Side-chain swaps in a nanobody against a rhodanese domain-containing protein

The surface this nanobody covers is a partly hydrophobic helix face, edged with charges and flanked by a polar loop and a stretch near the N-terminus. It belongs to a rhodanese domain-containing protein from Flavobacteriaceae. All structures and binding outcomes here are computed, not measured.

Target sequence: MKPIYLGVFLVLLMSCSTFYQDHVTLLEAPEFQKQISESDALQLIDVRTLKEFKEGAITGAVNMNLNDDDFQKQLATLDKEKPVYVYCRTGIRSKDATIIMAENGFEEIYELSGGYRSYKKD

Starting nanobody, numbered sequentially along the chain: DVQLVESGGGVVQPGGSLRLSCVASGYTVSSYIHGWYRQAPGKEREKVAHILRDGNANYADSAKGRFTISRDESKNTVYLQMNSLRPEDTAAYYCRALDVYKLNEYWGQGTLVTVSS

Modelled complex:
Amino acid sequence: MKPIYLGVFLVLLMSCSTFYQDHVTLLEAPEFQKQISESDALQLIDVRTLKEFKEGAITGAVNMNLNDDDFQKQLATLDKEKPVYVYCRTGIRSKDATIIMAENGFEEIYELSGGYRSYKKD
Amino acid sequence: DVQLVESGGGVVQPGGSLRLSCVASGYTVSSYIHGWYRQAPGKEREKVAHILRDGNANYADSAKGRFTISRDESKNTVYLQMNSLRPEDTAAYYCRALDVYKLNEYWGQGTLVTVSS
């Protein structure tokens, strides 16, 4: 029995990944679409550039470009106690955005797997 | 193994400047999110700045306009340039790296910054 290895491994897992996993859920496009269509006070955030947003976006999305200097200021307009749905083009930028949202006190974050490209295919 | 080693702290007068360095090993610096945090005696650790994988940076209000986070991929290093330093900037400064897929975070040992006349 090797309790030292188990103890070290458990400490690392509990201190880092558990927090983010409790607050962020990755959804495939069909489930993402279902949930946003059922939301009464939808918080759907497109973290792509304004150019990308104007070329096509999910209905109901608000553009909050992750690369804008005031991205964190824009997050303050959202209700942190309600679900937020976030996407980008392919999922890379939205993953970083979910981490920032969780650190800013958002409790329920849904990320679109594969981004807008995955959503548009359907 | 991932390691972060901070350096560049010291004693400086108000209005002075320091550049902190965080040398990363075990990964490519652009593949993780990085931040600089600080902790003054008797206070909670607070974020000063972060830099995302695409290079986008953001700052706490107390640092905005005075501090700049950056990275140099050729040296695998993250920097914090601190200008117009004030006594309230006195703290231990820590570099943080986050693996966004495994959700593992890593911290350096810290470097002390003292701003006093």

In the starting model, binder I33, H50, L52, L98 and V100 gather around I99 and I100 of the target helix. Binder R53 forms a salt bridge with target D96, as do binder K47 and R96 with target E103. CDR2 also reaches the target's L66 to D69 loop, while CDR3 meets its C16 to Y20 stretch. Each variant makes one swap in the incumbent, the best binder so far.

With E105S, the binder is predicted to hold the target far less firmly. E105 in CDR3 rests against target C16, and with serine the binder has no reliable placement. The lost reach or charge may be responsible.

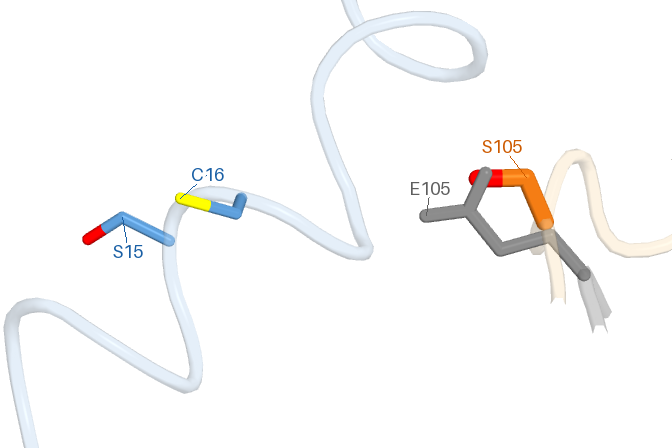
E105S near target S15 and C16, with the old side chain gray, the new one orange and target residues blue. Throughout, dashed lines are the polar contacts of just the one model drawn; the discussion ignores those that don't recur across predictions.

With L103V, predicted binding goes down sharply. The CDR3 leucine lies against target S17 and Y20, whereas the valine variant yields no trustworthy complex. Valine is also hydrophobic, but it is shorter and may not fill the same space.

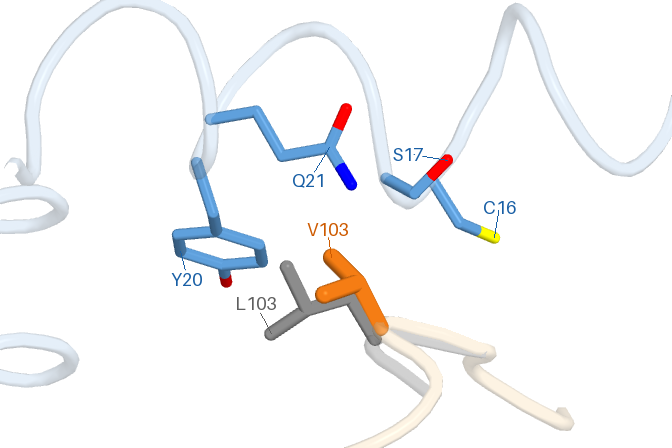
L103V laid onto the earlier design's pose, beside target C16, S17, Y20 and Q21.

Y59M likely makes the nanobody a tighter binder, and this variant becomes the incumbent. Neither side chain at this CDR2 position touches the target consistently, and binder V100 loses its packing against target I99. The contacts do not explain the gain.

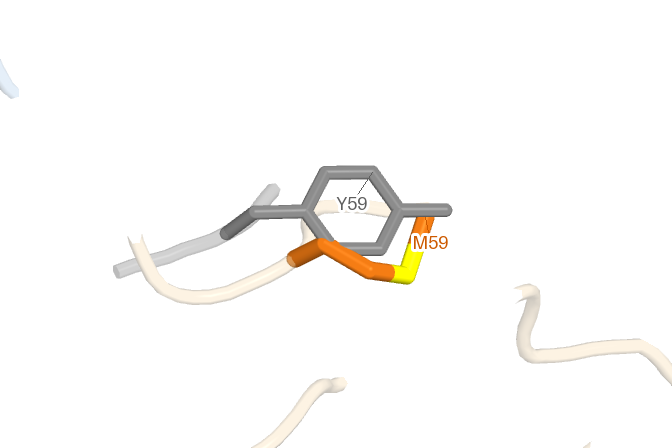
Y59M, with no target residue close enough to draw.

One would expect the D54Y variant to bind more weakly than the incumbent. The CDR2 aspartate only grazes target N67 and R93, while tyrosine leans on I92 and R93. Binder V100 regains target I99, but binder N58 loses a hydrogen bond to target Q72. Accommodating the ring may disturb the rest of CDR2.

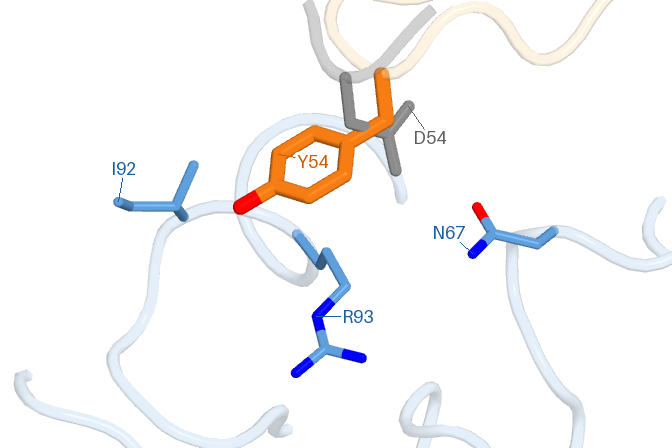
D54Y beside target N67, I92 and R93.

Given E105R, the nanobody will likely bind far worse. Glutamate's contact with target C16 gives way to an uncertain binding geometry. Since both short serine and long arginine fare badly, the negative charge may matter, although no salt bridge is seen.

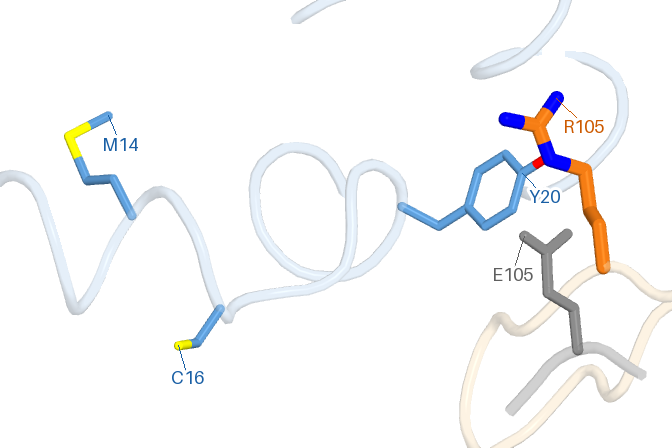
E105R beside target M14, C16 and Y20.

When L103V is introduced into the incumbent carrying M59, predicted binding again declines steeply. Here leucine packs against target S17 and Y20 and shares a backbone-to-backbone hydrogen bond with S17. Valine again leaves the complex unresolved, suggesting that leucine's shape helps seat CDR3.

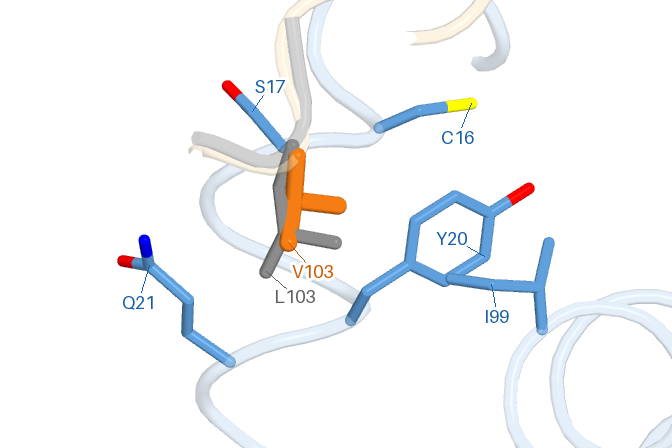
L103V with target S17, Y20 and I99 among the residues shown.

With N58R, the modelled hold on the target is much less firm. The CDR2 asparagine hydrogen bonds to target Q72 and the backbone of D69. Arginine instead bonds to the backbone of D68 and lies against D69. Binder V100 recovers target I99, but binder L103 loses its bond to target S17. Arginine may be too long for this close approach.

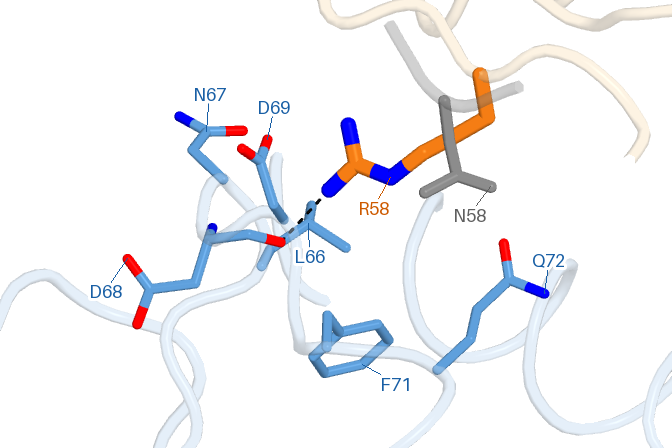
N58R beside target L66 to D69, F71 and Q72.

Predicted binding goes down a long way with R53K. The CDR2 arginine hydrogen bonds to the backbone of target I92 and engages target D96 through a salt bridge, packing and its own backbone. Lysine keeps the charge but gives no dependable pose, so arginine's flat, multi-donor guanidinium group probably matters.

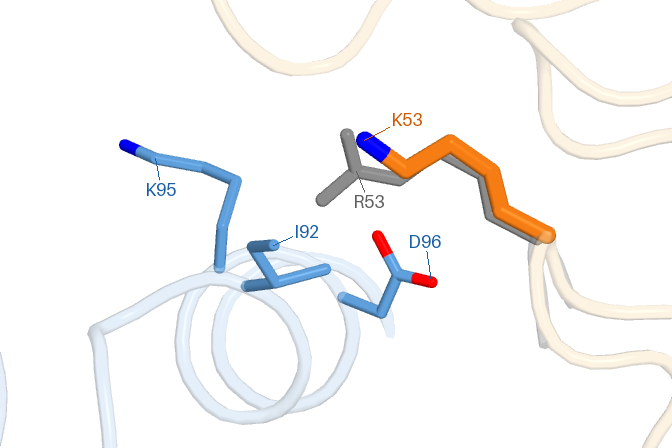
R53K laid onto the earlier design's pose, beside target I92, K95 and D96.

N56G likely makes a tighter binder, and it joins Y59M in the incumbent. The CDR2 asparagine packs against target N67 and bonds to its backbone, while glycine hardly reaches it. Lost contacts cannot explain a gain, but glycine may let the binder's loop turn with less strain.

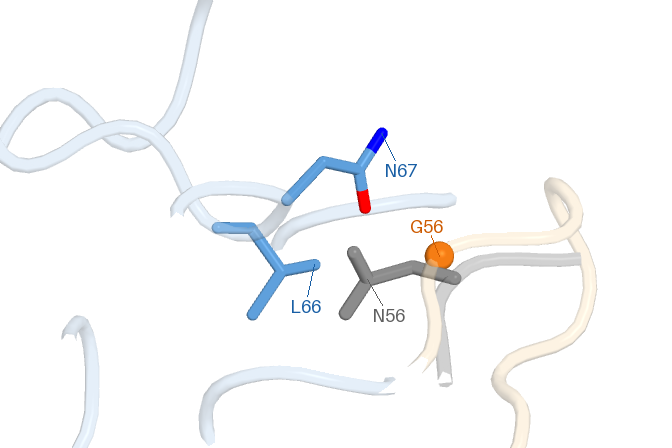
N56G beside target L66 and N67.

One would expect the I33T variant to bind much more weakly. The CDR1 isoleucine sits against target D96 and I99. Threonine trades that packing for a hydrogen bond to D96, and binder R53 loses its packing and backbone bond to the same aspartate. The new polar contact seems a poor exchange for hydrophobic cover.

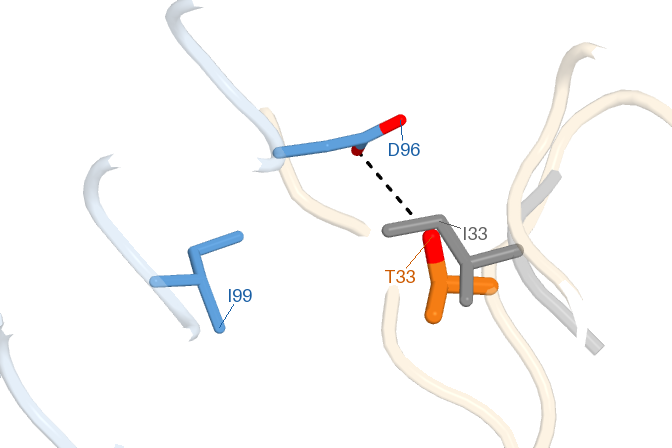
I33T beside target D96 and I99.

If the binder is given L52H, it will likely bind far worse. Like leucine, histidine at this CDR2 position contacts target L66 and I100, but binder N58 loses its bond to the backbone of target D69. A polar ring is probably costly to bury against these aliphatic side chains.

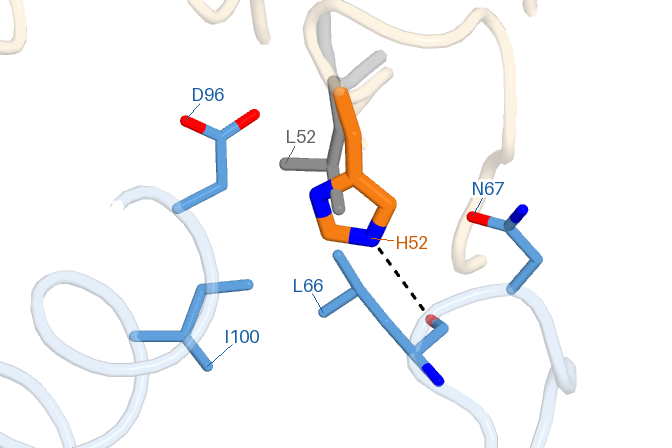
L52H beside target L66, N67, D96 and I100.

When V100A enters the incumbent, computed binding declines. The CDR3 valine presses on target K95 and I99, whereas alanine only brushes them and D96. Binder L103 picks up contact with target I99, apparently too little to replace the missing methyl groups.

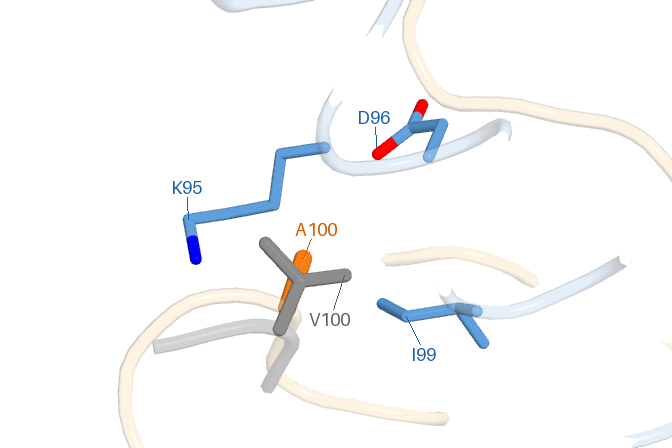
V100A beside target K95, D96 and I99.

With R53T, the binder is predicted to hold on far less firmly. Threonine still packs against and hydrogen bonds to target D96, but the salt bridge and the bond to target I92 are gone. Binder Y101 gains contact with target K95, while binder D54 now sits close to target D96. Without arginine, those two acids may repel each other.

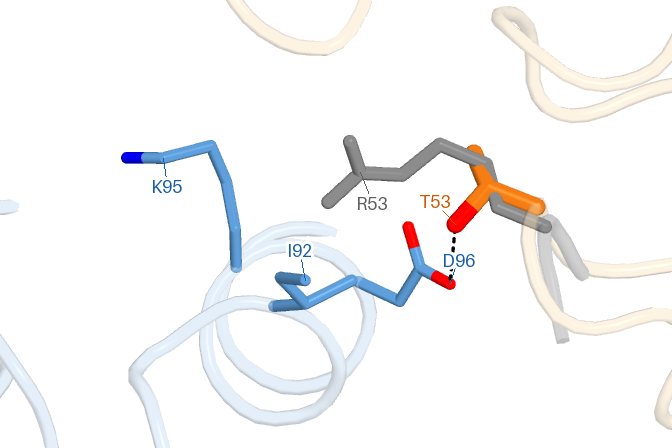
R53T beside target I92, K95 and D96.

With R53Y, modelled binding drops heavily. No convincing complex replaces the one in which arginine engages target I92 and D96. Tyrosine's bulk and hydroxyl apparently cannot stand in for arginine's charge and bonding geometry.

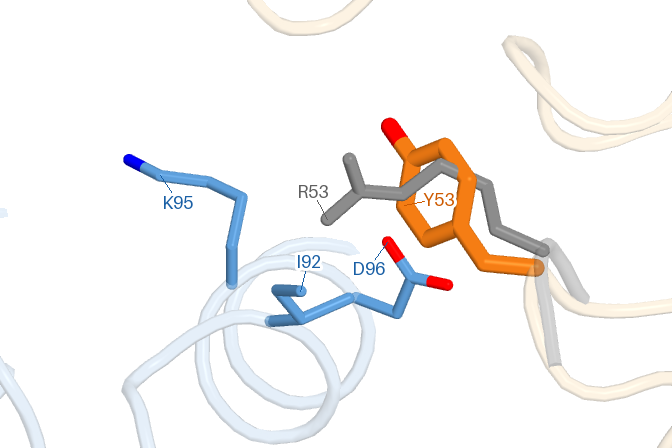
R53Y laid onto the earlier design's pose, beside target I92, K95 and D96.

G56Y likely makes a looser binder than the incumbent. Where glycine skims target N67, tyrosine packs against it and hydrogen bonds to both the backbone and side chain of D69. However, binder H50 and L52 lose their packing against target I100. Added contact with the loop may come at the helix's expense.

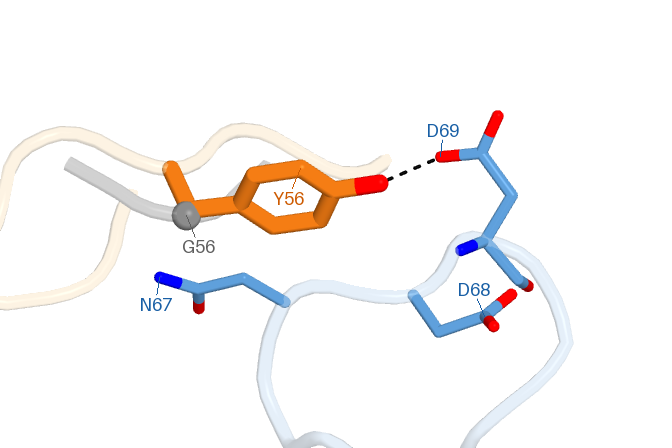
G56Y beside target N67, D68 and D69.

One would expect the L52F variant to bind more tightly, and it becomes the incumbent. Phenylalanine keeps leucine's contacts with target L66 and I100 and adds D96. Binder K47 trades its salt bridge with target E103 for a hydrogen bond to Q72, and binder N58 moves its bond from the backbone of target D69 to that of L66. Binder D54 gains packing against target R93, while binder H50 loses target I100. Taken with histidine's result, this suggests that the site favors nonpolar bulk.

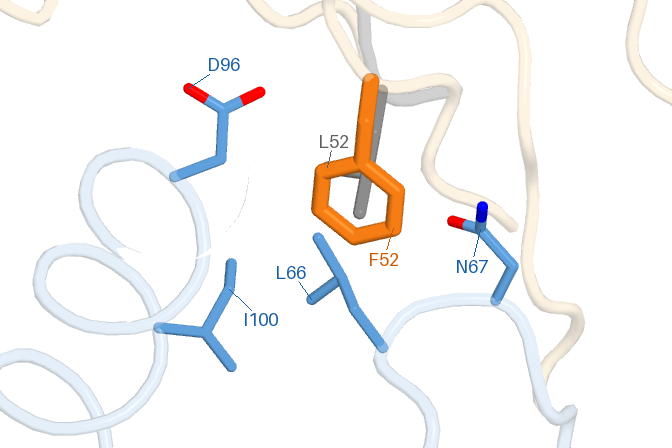
L52F beside target L66, N67, D96 and I100.

Given S31D, the nanobody will likely bind about the same, so the incumbent stays. Neither serine nor aspartate at this CDR1 position makes lasting contact with the target, which may be why the added charge matters little.

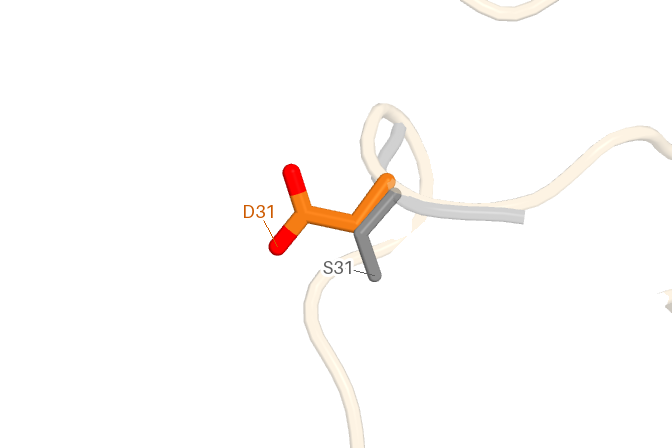
S31D, with no target residue close enough to draw.

When R53K is introduced into the incumbent carrying F52, predicted binding again declines steeply. Arginine still engages target I92 and D96, and lysine again leaves the binder's placement uncertain. The gains elsewhere do not appear to relax the need for arginine.

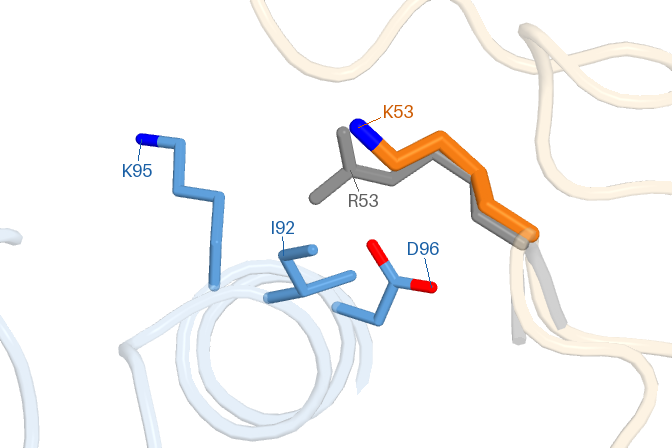
R53K laid onto the earlier design's pose, with target I92, K95 and D96.

The best design overall carries L52F, N56G and Y59M. It is predicted to bind far better than the starting nanobody, with a confidently modelled interface.

Final sequence: DVQLVESGGGVVQPGGSLRLSCVASGYTVSSYIHGWYRQAPGKEREKVAHIFRDGGANMADSAKGRFTISRDESKNTVYLQMNSLRPEDTAAYYCRALDVYKLNEYWGQGTLVTVSS

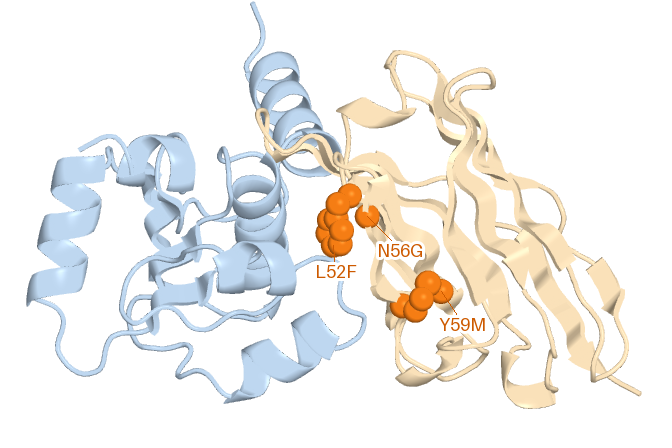
The whole final complex, with the target pale blue, the binder pale orange and the L52F, N56G and Y59M positions as orange spheres.

Against the target helix, the predictions favor a binder with arginine at 53 to engage target D96 and I92, surrounded by nonpolar side chains: isoleucine at 33, phenylalanine at 52 and valine at 100. Along the target loop, they favor glycine at binder position 56, asparagine at 58 and methionine at 59, which touches target D69 in the final model although it had no stable contact when introduced. Near the target's N-terminus, they favor keeping binder L103 and E105. They disfavor replacing R53 even with lysine, making 33 or 52 polar, shortening 100 or 103, and putting large side chains at 54, 56 or 58, even when those add contacts.